Student: The target is a glyoxalase from Bacillales: MNMIKGLLHAQITIPTGAEKEARAFYCDVLGLEEVSKPASLIDREGFWLKAGDRTLFVGVSDTEGRNAYLSYEVANIDDMRERLQSYGILLKECKAIPDYERFECFDPFGNILEFIMPISAFTYCS

The starting minibinder is: NPFIGDTFKYKGFELELLSVERLPDGSVRLRFRLSERMRSELPDELDRASFINSSWRIDEETGELIITLRRQ

Computed backbone of the complex, before any changes:
């Protein structure tokens, strides 16, 4: 029996006053859809995003480090690489992981993102 | 920072991350090692980018690339 039923959402933090910049990155550059705050959390500073079947809370905090590390599965990793580089974003290319192509980068606040796409075992090395 | 010493890539350039510094105003400063070739060539590529809430410069004393991740 699994006592944990699954992940409900993830959270990253941004500094006070950075919501416009965070939307520019997460919504405009990455293409994530902003969704309404849950009614019980209307007073919590930040905004909510949809990433596939899960949600991401972008919360304001001046006391927490910007060192979140989240992985985003993408449909076309070459398209994501090219888009991020058009915005001047440097990419840490992957260490080898069998059956996946991936890279990492920083968001504008120092949080870490990984972008990952499954590939066949015979195509990533040939 | 776990990425210090790792190689980052930009349009075929390979850059080593030297430091990550959180500034008092909440911005984050990244420093990257540049070769002599990169110092002469990379600025033209970076000038073509559509930076969002970030900026770059070459540190005149060290020759390093500085990327500042910052809010407005």

Tutor: Every structure and outcome here is computed rather than measured.

Student: Does the binder swap M38E do anything to predicted binding?

Tutor: Yes, it weakens it. The binder's M38, in its first helix, has no steady contact with the target, yet with glutamate the binder finds no reliable pose. The contacts don't explain why.

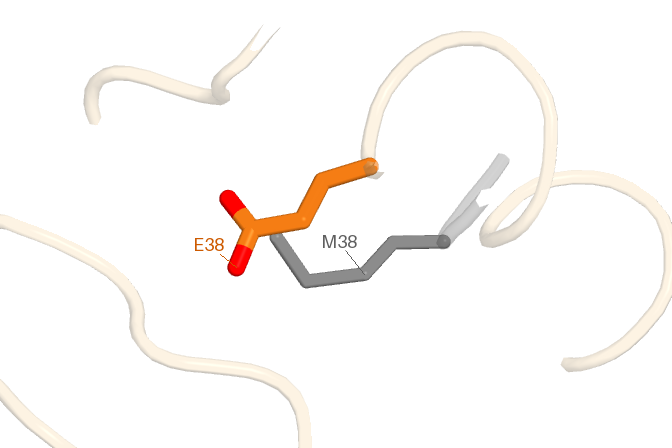
M38E, with no target residue near enough to draw; close-ups show old side chains in gray, new ones in orange and target residues in blue. Throughout, dashed lines are the polar contacts of just the one model drawn; the text counts only contacts that most of the models share.

Student: How would the binder fare with L17K, L30F and I52R together?

Tutor: Likely worse than the baseline. Its strand residues L17 and L30 respectively graze and rest against the target's F106, and its loop residue I52 meets the target's Y87. The variant has no dependable pose. Putting charges near aromatic rings in place of greasy side chains may hurt, but no single swap can be blamed.

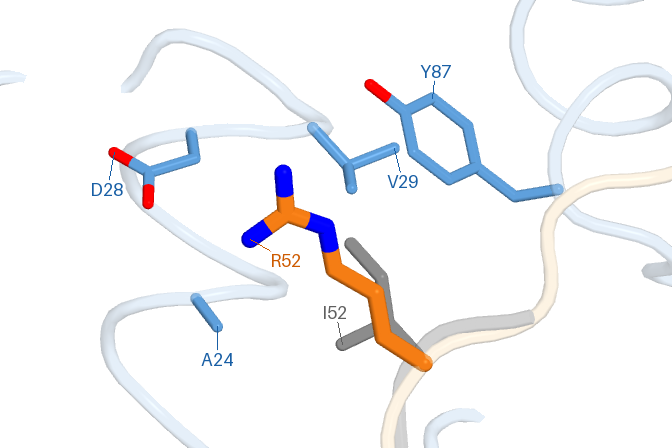
I52R laid onto the earlier pose, near target A24, D28, V29 and Y87.

Student: Is F51M predicted to strengthen or weaken binding?

Tutor: Strengthen it, so it joins the baseline. In this binder loop, phenylalanine lies against the target's G88, while methionine only brushes Y87 and G88. The binder's R22 gains a hydrogen bond to the target's F109 backbone, and its N53 moves from target E21 to P108. A more flexible side chain may let the loop settle differently.

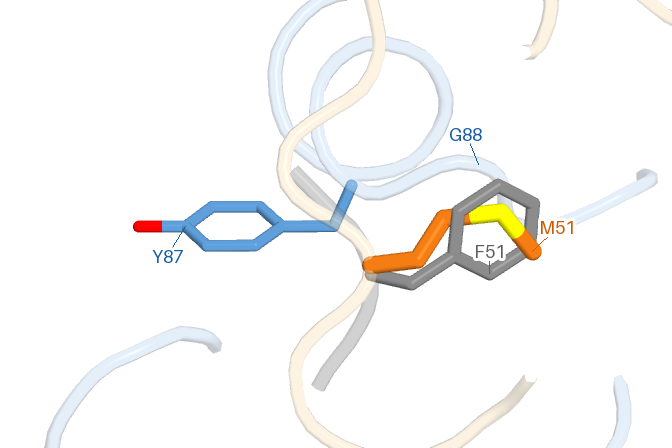
F51M beside target Y87 and G88.

Student: Would ordering N1P give me a better binder?

Tutor: Yes, a far better one by prediction, and it is carried forward. At the binder's tip, asparagine hardly reaches the target's F106, whereas proline meets target Y69 and makes a backbone hydrogen bond to K92. The binder's P2 takes up the target's K92, F106 and I112, as its F3 leaves K92, E104 and F106. The gain may come from this whole end reseating.

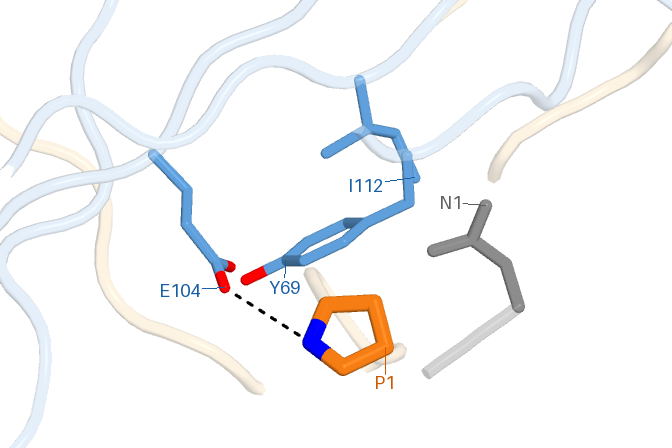
N1P near target Y69, E104 and I112, with the old binder laid onto the new pose.

Student: True or false: D6S changes predicted binding very little.

Tutor: False; it deteriorates sharply. D6, on the binder's first strand, forms a salt bridge with the target's K92, and serine keeps the contact without the charge pairing. Backbone hydrogen bonds from binder P1 to target K92 and binder K11 to target Q85 also go. The lost bridge may matter in this baseline, but it isn't the only change.

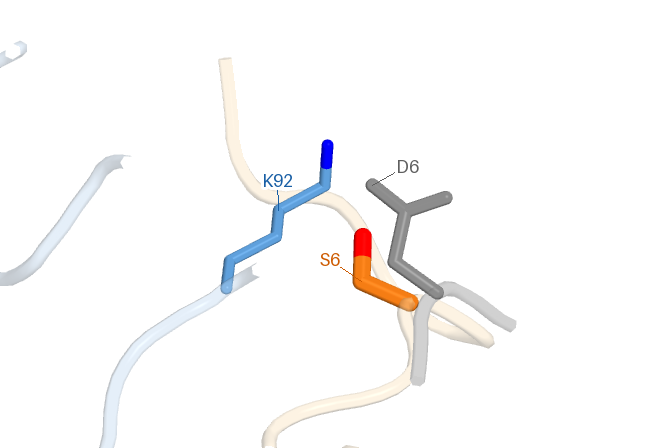
D6S beside target K92.

Student: Would you keep K11E or drop it?

Tutor: Drop it; predicted binding suffers badly. The binder's loop residue K11 lies against the target's Q85 and hydrogen-bonds to it through its backbone. Glutamate leaves no credible pose. It has the same backbone, so the reversed charge or shorter side chain is the likelier cause.

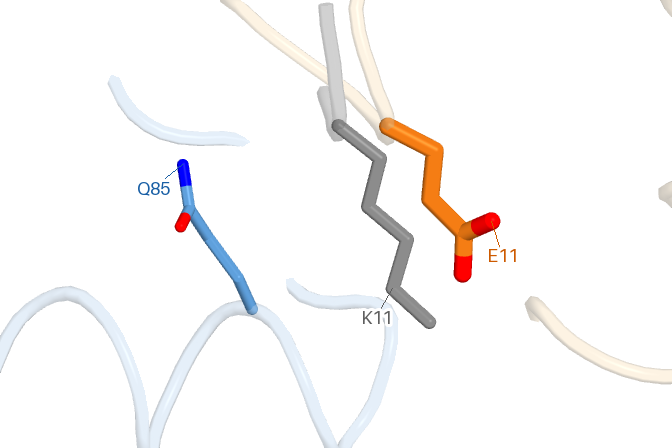
K11E beside target Q85.

Student: Do D6S, M38E and D47S together do anything to predicted binding?

Tutor: Yes, they strengthen it, and all three enter the baseline. The binder's S6 still touches the target's K92 without a salt bridge, and helix positions 38 and 47 have no steady contact before or after. Binder Q72 gains target E21, while binder P1 and R22 lose hydrogen bonds. That hardly explains the gain. D6S and M38E each hurt alone, but D47S isn't tried alone, so the credit stays with the combination.

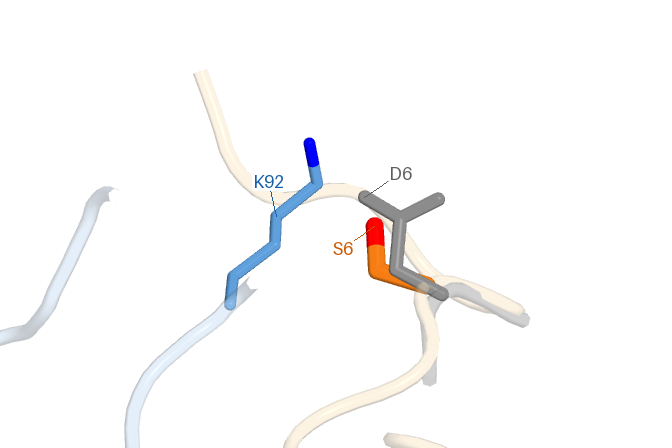
D6S, one of the combined swaps, beside target K92.

Student: How would the binder fare with A49G, S50T and L65I?

Tutor: Likely far worse than the baseline. Its loop residues A49 and S50 sit against the target's Y87, S50 also bonds backbone to backbone with target S86, and its strand residue L65 skims target L90. No trustworthy pose remains. Glycine's flexibility or the branching of threonine and isoleucine could disturb that fit; the trial can't separate them.

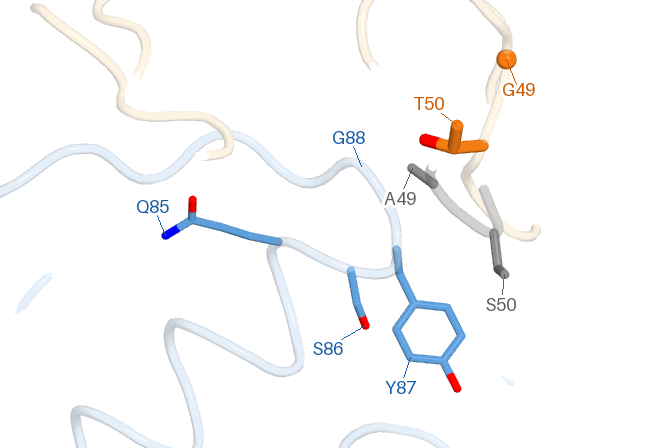
S50T and A49G laid onto the earlier pose, near target Q85, S86, Y87 and G88.

Student: Are L15I, M51L and Q72R together predicted to strengthen or weaken binding?

Tutor: Weaken it. The binder's strand position 15 still meets the target's L90, and position 51 still brushes target Y87 and G88. At the binder's tail, Q72 rests on target E21, but arginine only grazes T16, forming no salt bridge with E21 despite its charge. Which swap does the harm is unresolved.

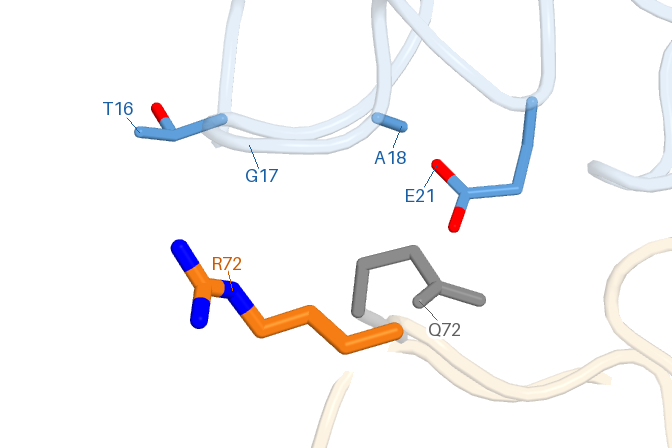
Q72R near target T16, G17, A18 and E21.

Student: Would ordering L30Y give me a better binder?

Tutor: No, a predicted equivalent, so the baseline stays. On the binder's third strand, leucine and tyrosine both lie against the target's F106, and binder F3 replaces P2 on that ring. There seems to be room for an aromatic here, but no reward.

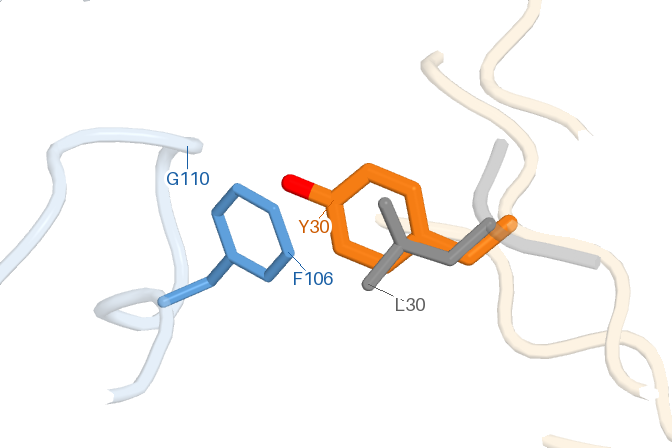
L30Y near target F106 and G110.

Student: True or false: L65F changes predicted binding very little.

Tutor: False; it deteriorates. On the binder's fifth strand, phenylalanine presses on the target's L90, which leucine only skims, and binder R70 gains a salt bridge with target E21. But binder I52 loses target E21, A24 and P108. The larger ring may shift the binder, improving one contact at the expense of others.

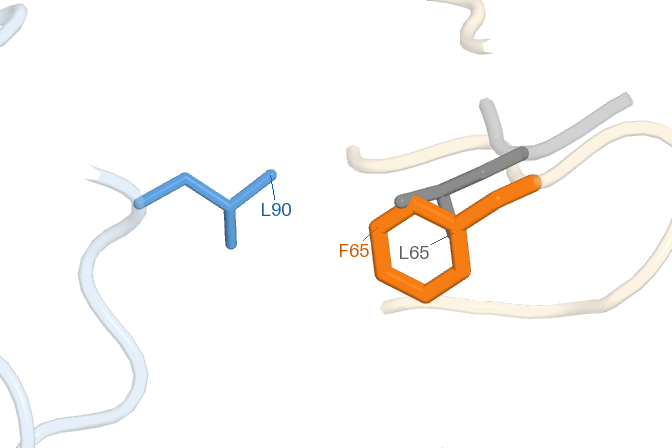
L65F beside target L90.

Student: Would you keep L15D or drop it?

Tutor: Drop it; predicted binding suffers heavily. L15, on the binder's second strand, helps cover the target's L90, and with aspartate there is no convincing pose. Burying a charge against a hydrophobic side chain is probably too costly.

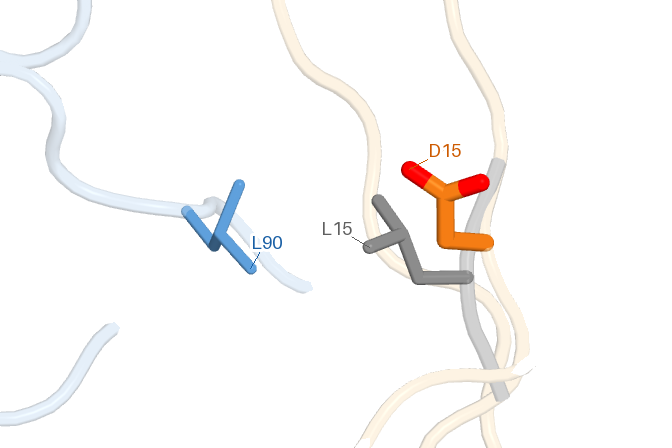
L15D beside target L90.

Student: Does L69N do anything to predicted binding?

Tutor: Yes, it weakens it greatly. Both side chains, on the binder's fifth strand, touch the target's P108. Binder F3, L17 and V20 gain target F106 as P2 leaves it, while binder K11 loses its hydrogen bond to target Q85 and I52 loses target E21. Asparagine may be a poor substitute for leucine's shape and greasiness against a proline ring.

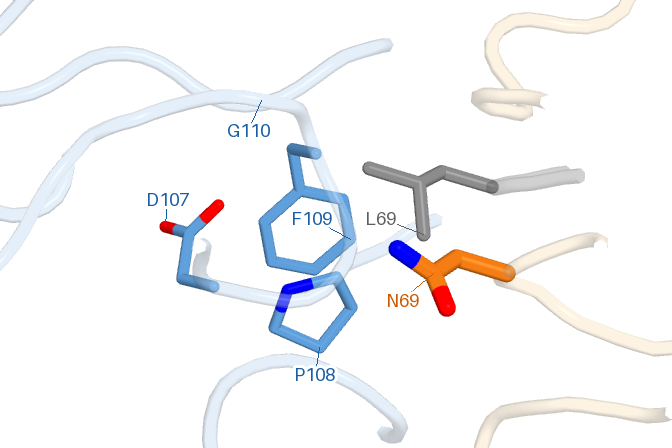
L69N near target D107, P108, F109 and G110.

Student: How would the binder fare with P1E?

Tutor: Likely on par with the baseline, which stays. Glutamate gives up proline's contact with the target's Y69 and makes no steady one of its own. Binder F3 takes over target F106 from P2, which may compensate.

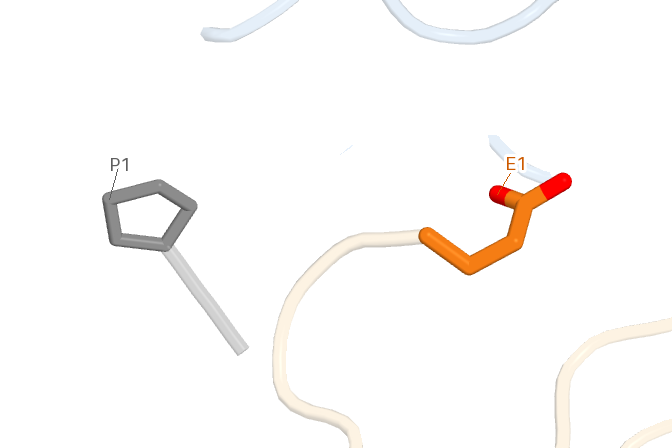
P1E with the old binder laid onto the new pose and no target residue near enough to draw.

Student: Is P1R predicted to strengthen or weaken binding?

Tutor: Neither; predicted binding stays about the same, so proline remains. Arginine also loses the target's Y69. Binder P2 leaves target F106 and I112, while binder F3 and L17 reach F106. With either charge tolerated, N1P's gain may owe more to removing asparagine than to adding proline, though the baseline has changed since.

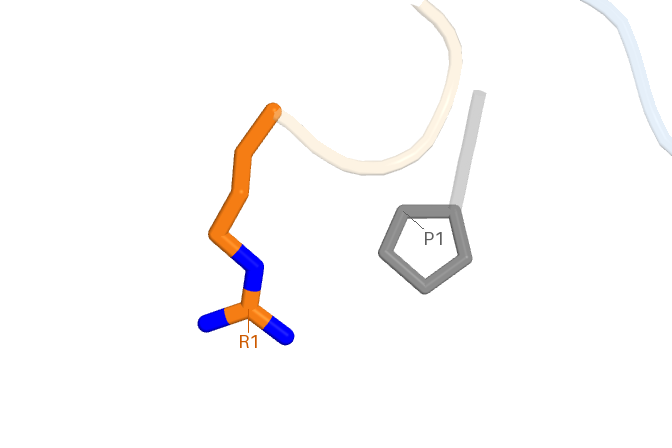
P1R with the old binder laid onto the new pose and no target residue within drawing range.

Student: Would ordering L69I give me a better binder?

Tutor: No, a much worse one by prediction. Isoleucine keeps the target's P108 and adds F109, so the contacts don't explain the loss. Since asparagine also does badly, this binder position seems to need leucine's particular shape, beyond mere hydrophobicity.

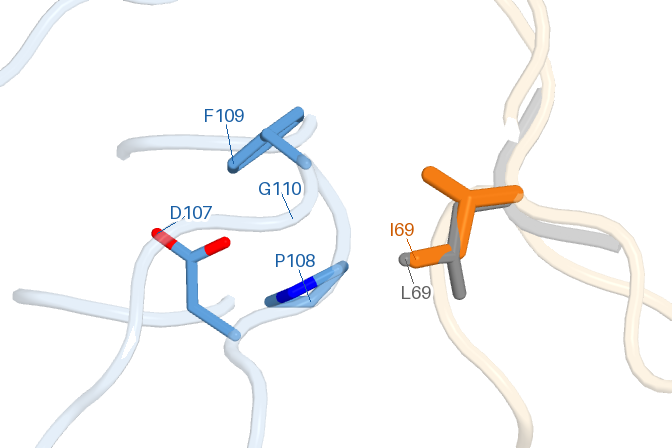
L69I near target D107, P108, F109 and G110.

Student: True or false: R71Y changes predicted binding very little.

Tutor: True, and the baseline stays. In the binder's tail, arginine lies on the target's P15 and forms a salt bridge with D62. Tyrosine rests against both without the bridge, and binder Q72 loses target E21. The ring's packing may make up for the charge pair.

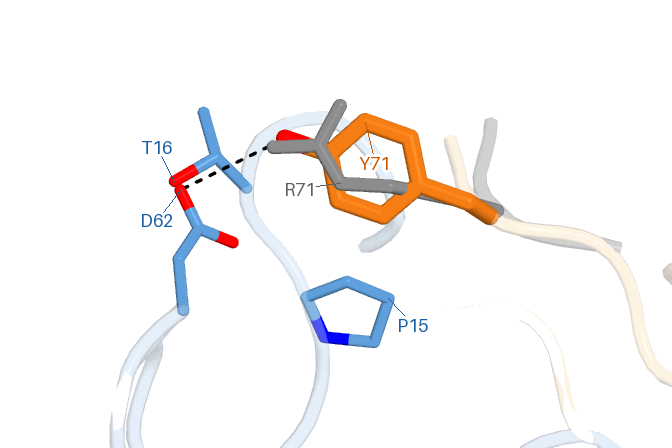
R71Y near target P15, T16 and D62.

Student: Would you keep F32Y or drop it?

Tutor: Either way; predicted binding hardly shifts, so phenylalanine stays. Both rings, on the binder's third strand, meet the target's L90. Binder F3 and L17 replace P2 on target F106, and Q72 leaves target E21. The added hydroxyl appears to be tolerated without helping.

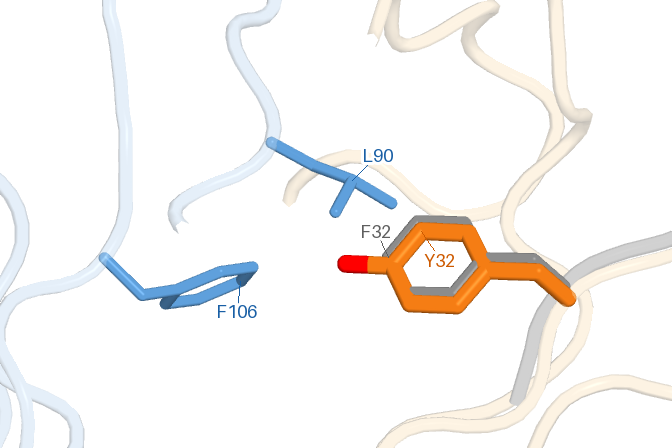
F32Y near target L90 and F106.

Student: Does L46G do anything to predicted binding?

Tutor: Yes, it weakens it severely. L46, in the binder's first helix, only just reaches the target's G88, yet glycine leaves no reliable pose. Glycine destabilizes helices and removes packing, so the damage may be to the binder's own fold.

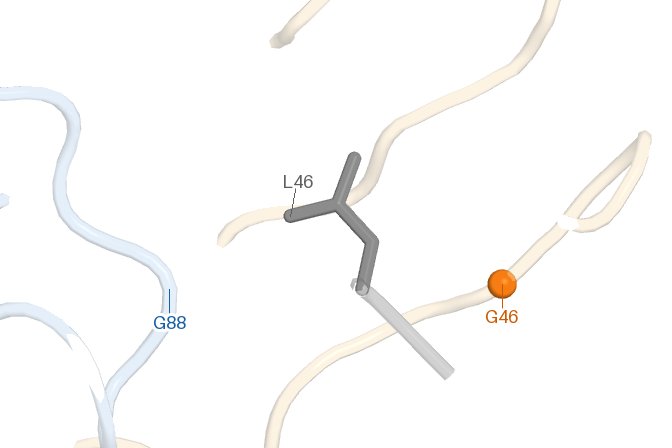
L46G laid onto the earlier pose, near target G88.

Student: Which design is best overall?

Tutor: The one carrying N1P, D6S, M38E, D47S and F51M. It is predicted to bind far better than the start, with a confidently modelled interface: PPFIGSTFKYKGFELELLSVERLPDGSVRLRFRLSERERSELPDELSRASMINSSWRIDEETGELIITLRRQ

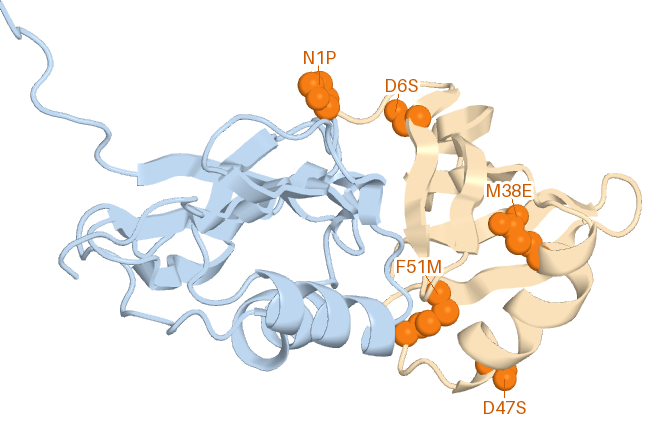
The final complex, with the target pale blue, the binder pale orange and side chains that differ from the start as orange spheres.

Student: What does this target want from a binder?

Tutor: The predictions favor hydrophobic cover for the target's L90 and F106. Binder F8 reaches both; Y10, L15, F32 and I67 meet L90; and P2 and L30 meet F106. Tyrosine is acceptable at 30 or 32. Hydrogen bonds align the binder, from its K9 to target L91, its Y10 and K11 to target Q85, and its S50 to target S86. Binder I52 and L69 supply hydrophobic packing at target P108, though several of these contacts are never tested singly.

In the binder, the predictions favor leucine at 15, 46, 65 and 69, lysine at 11, and methionine over phenylalanine at 51. Position 1 takes proline or either charge, and 71 takes arginine or tyrosine. S6 and E38 are supported only in combination with S47. The modelled outcomes argue against acids at 11 or 15, glycine at 46, a bulky ring at 65, and asparagine or isoleucine at 69, even where a swap adds contacts.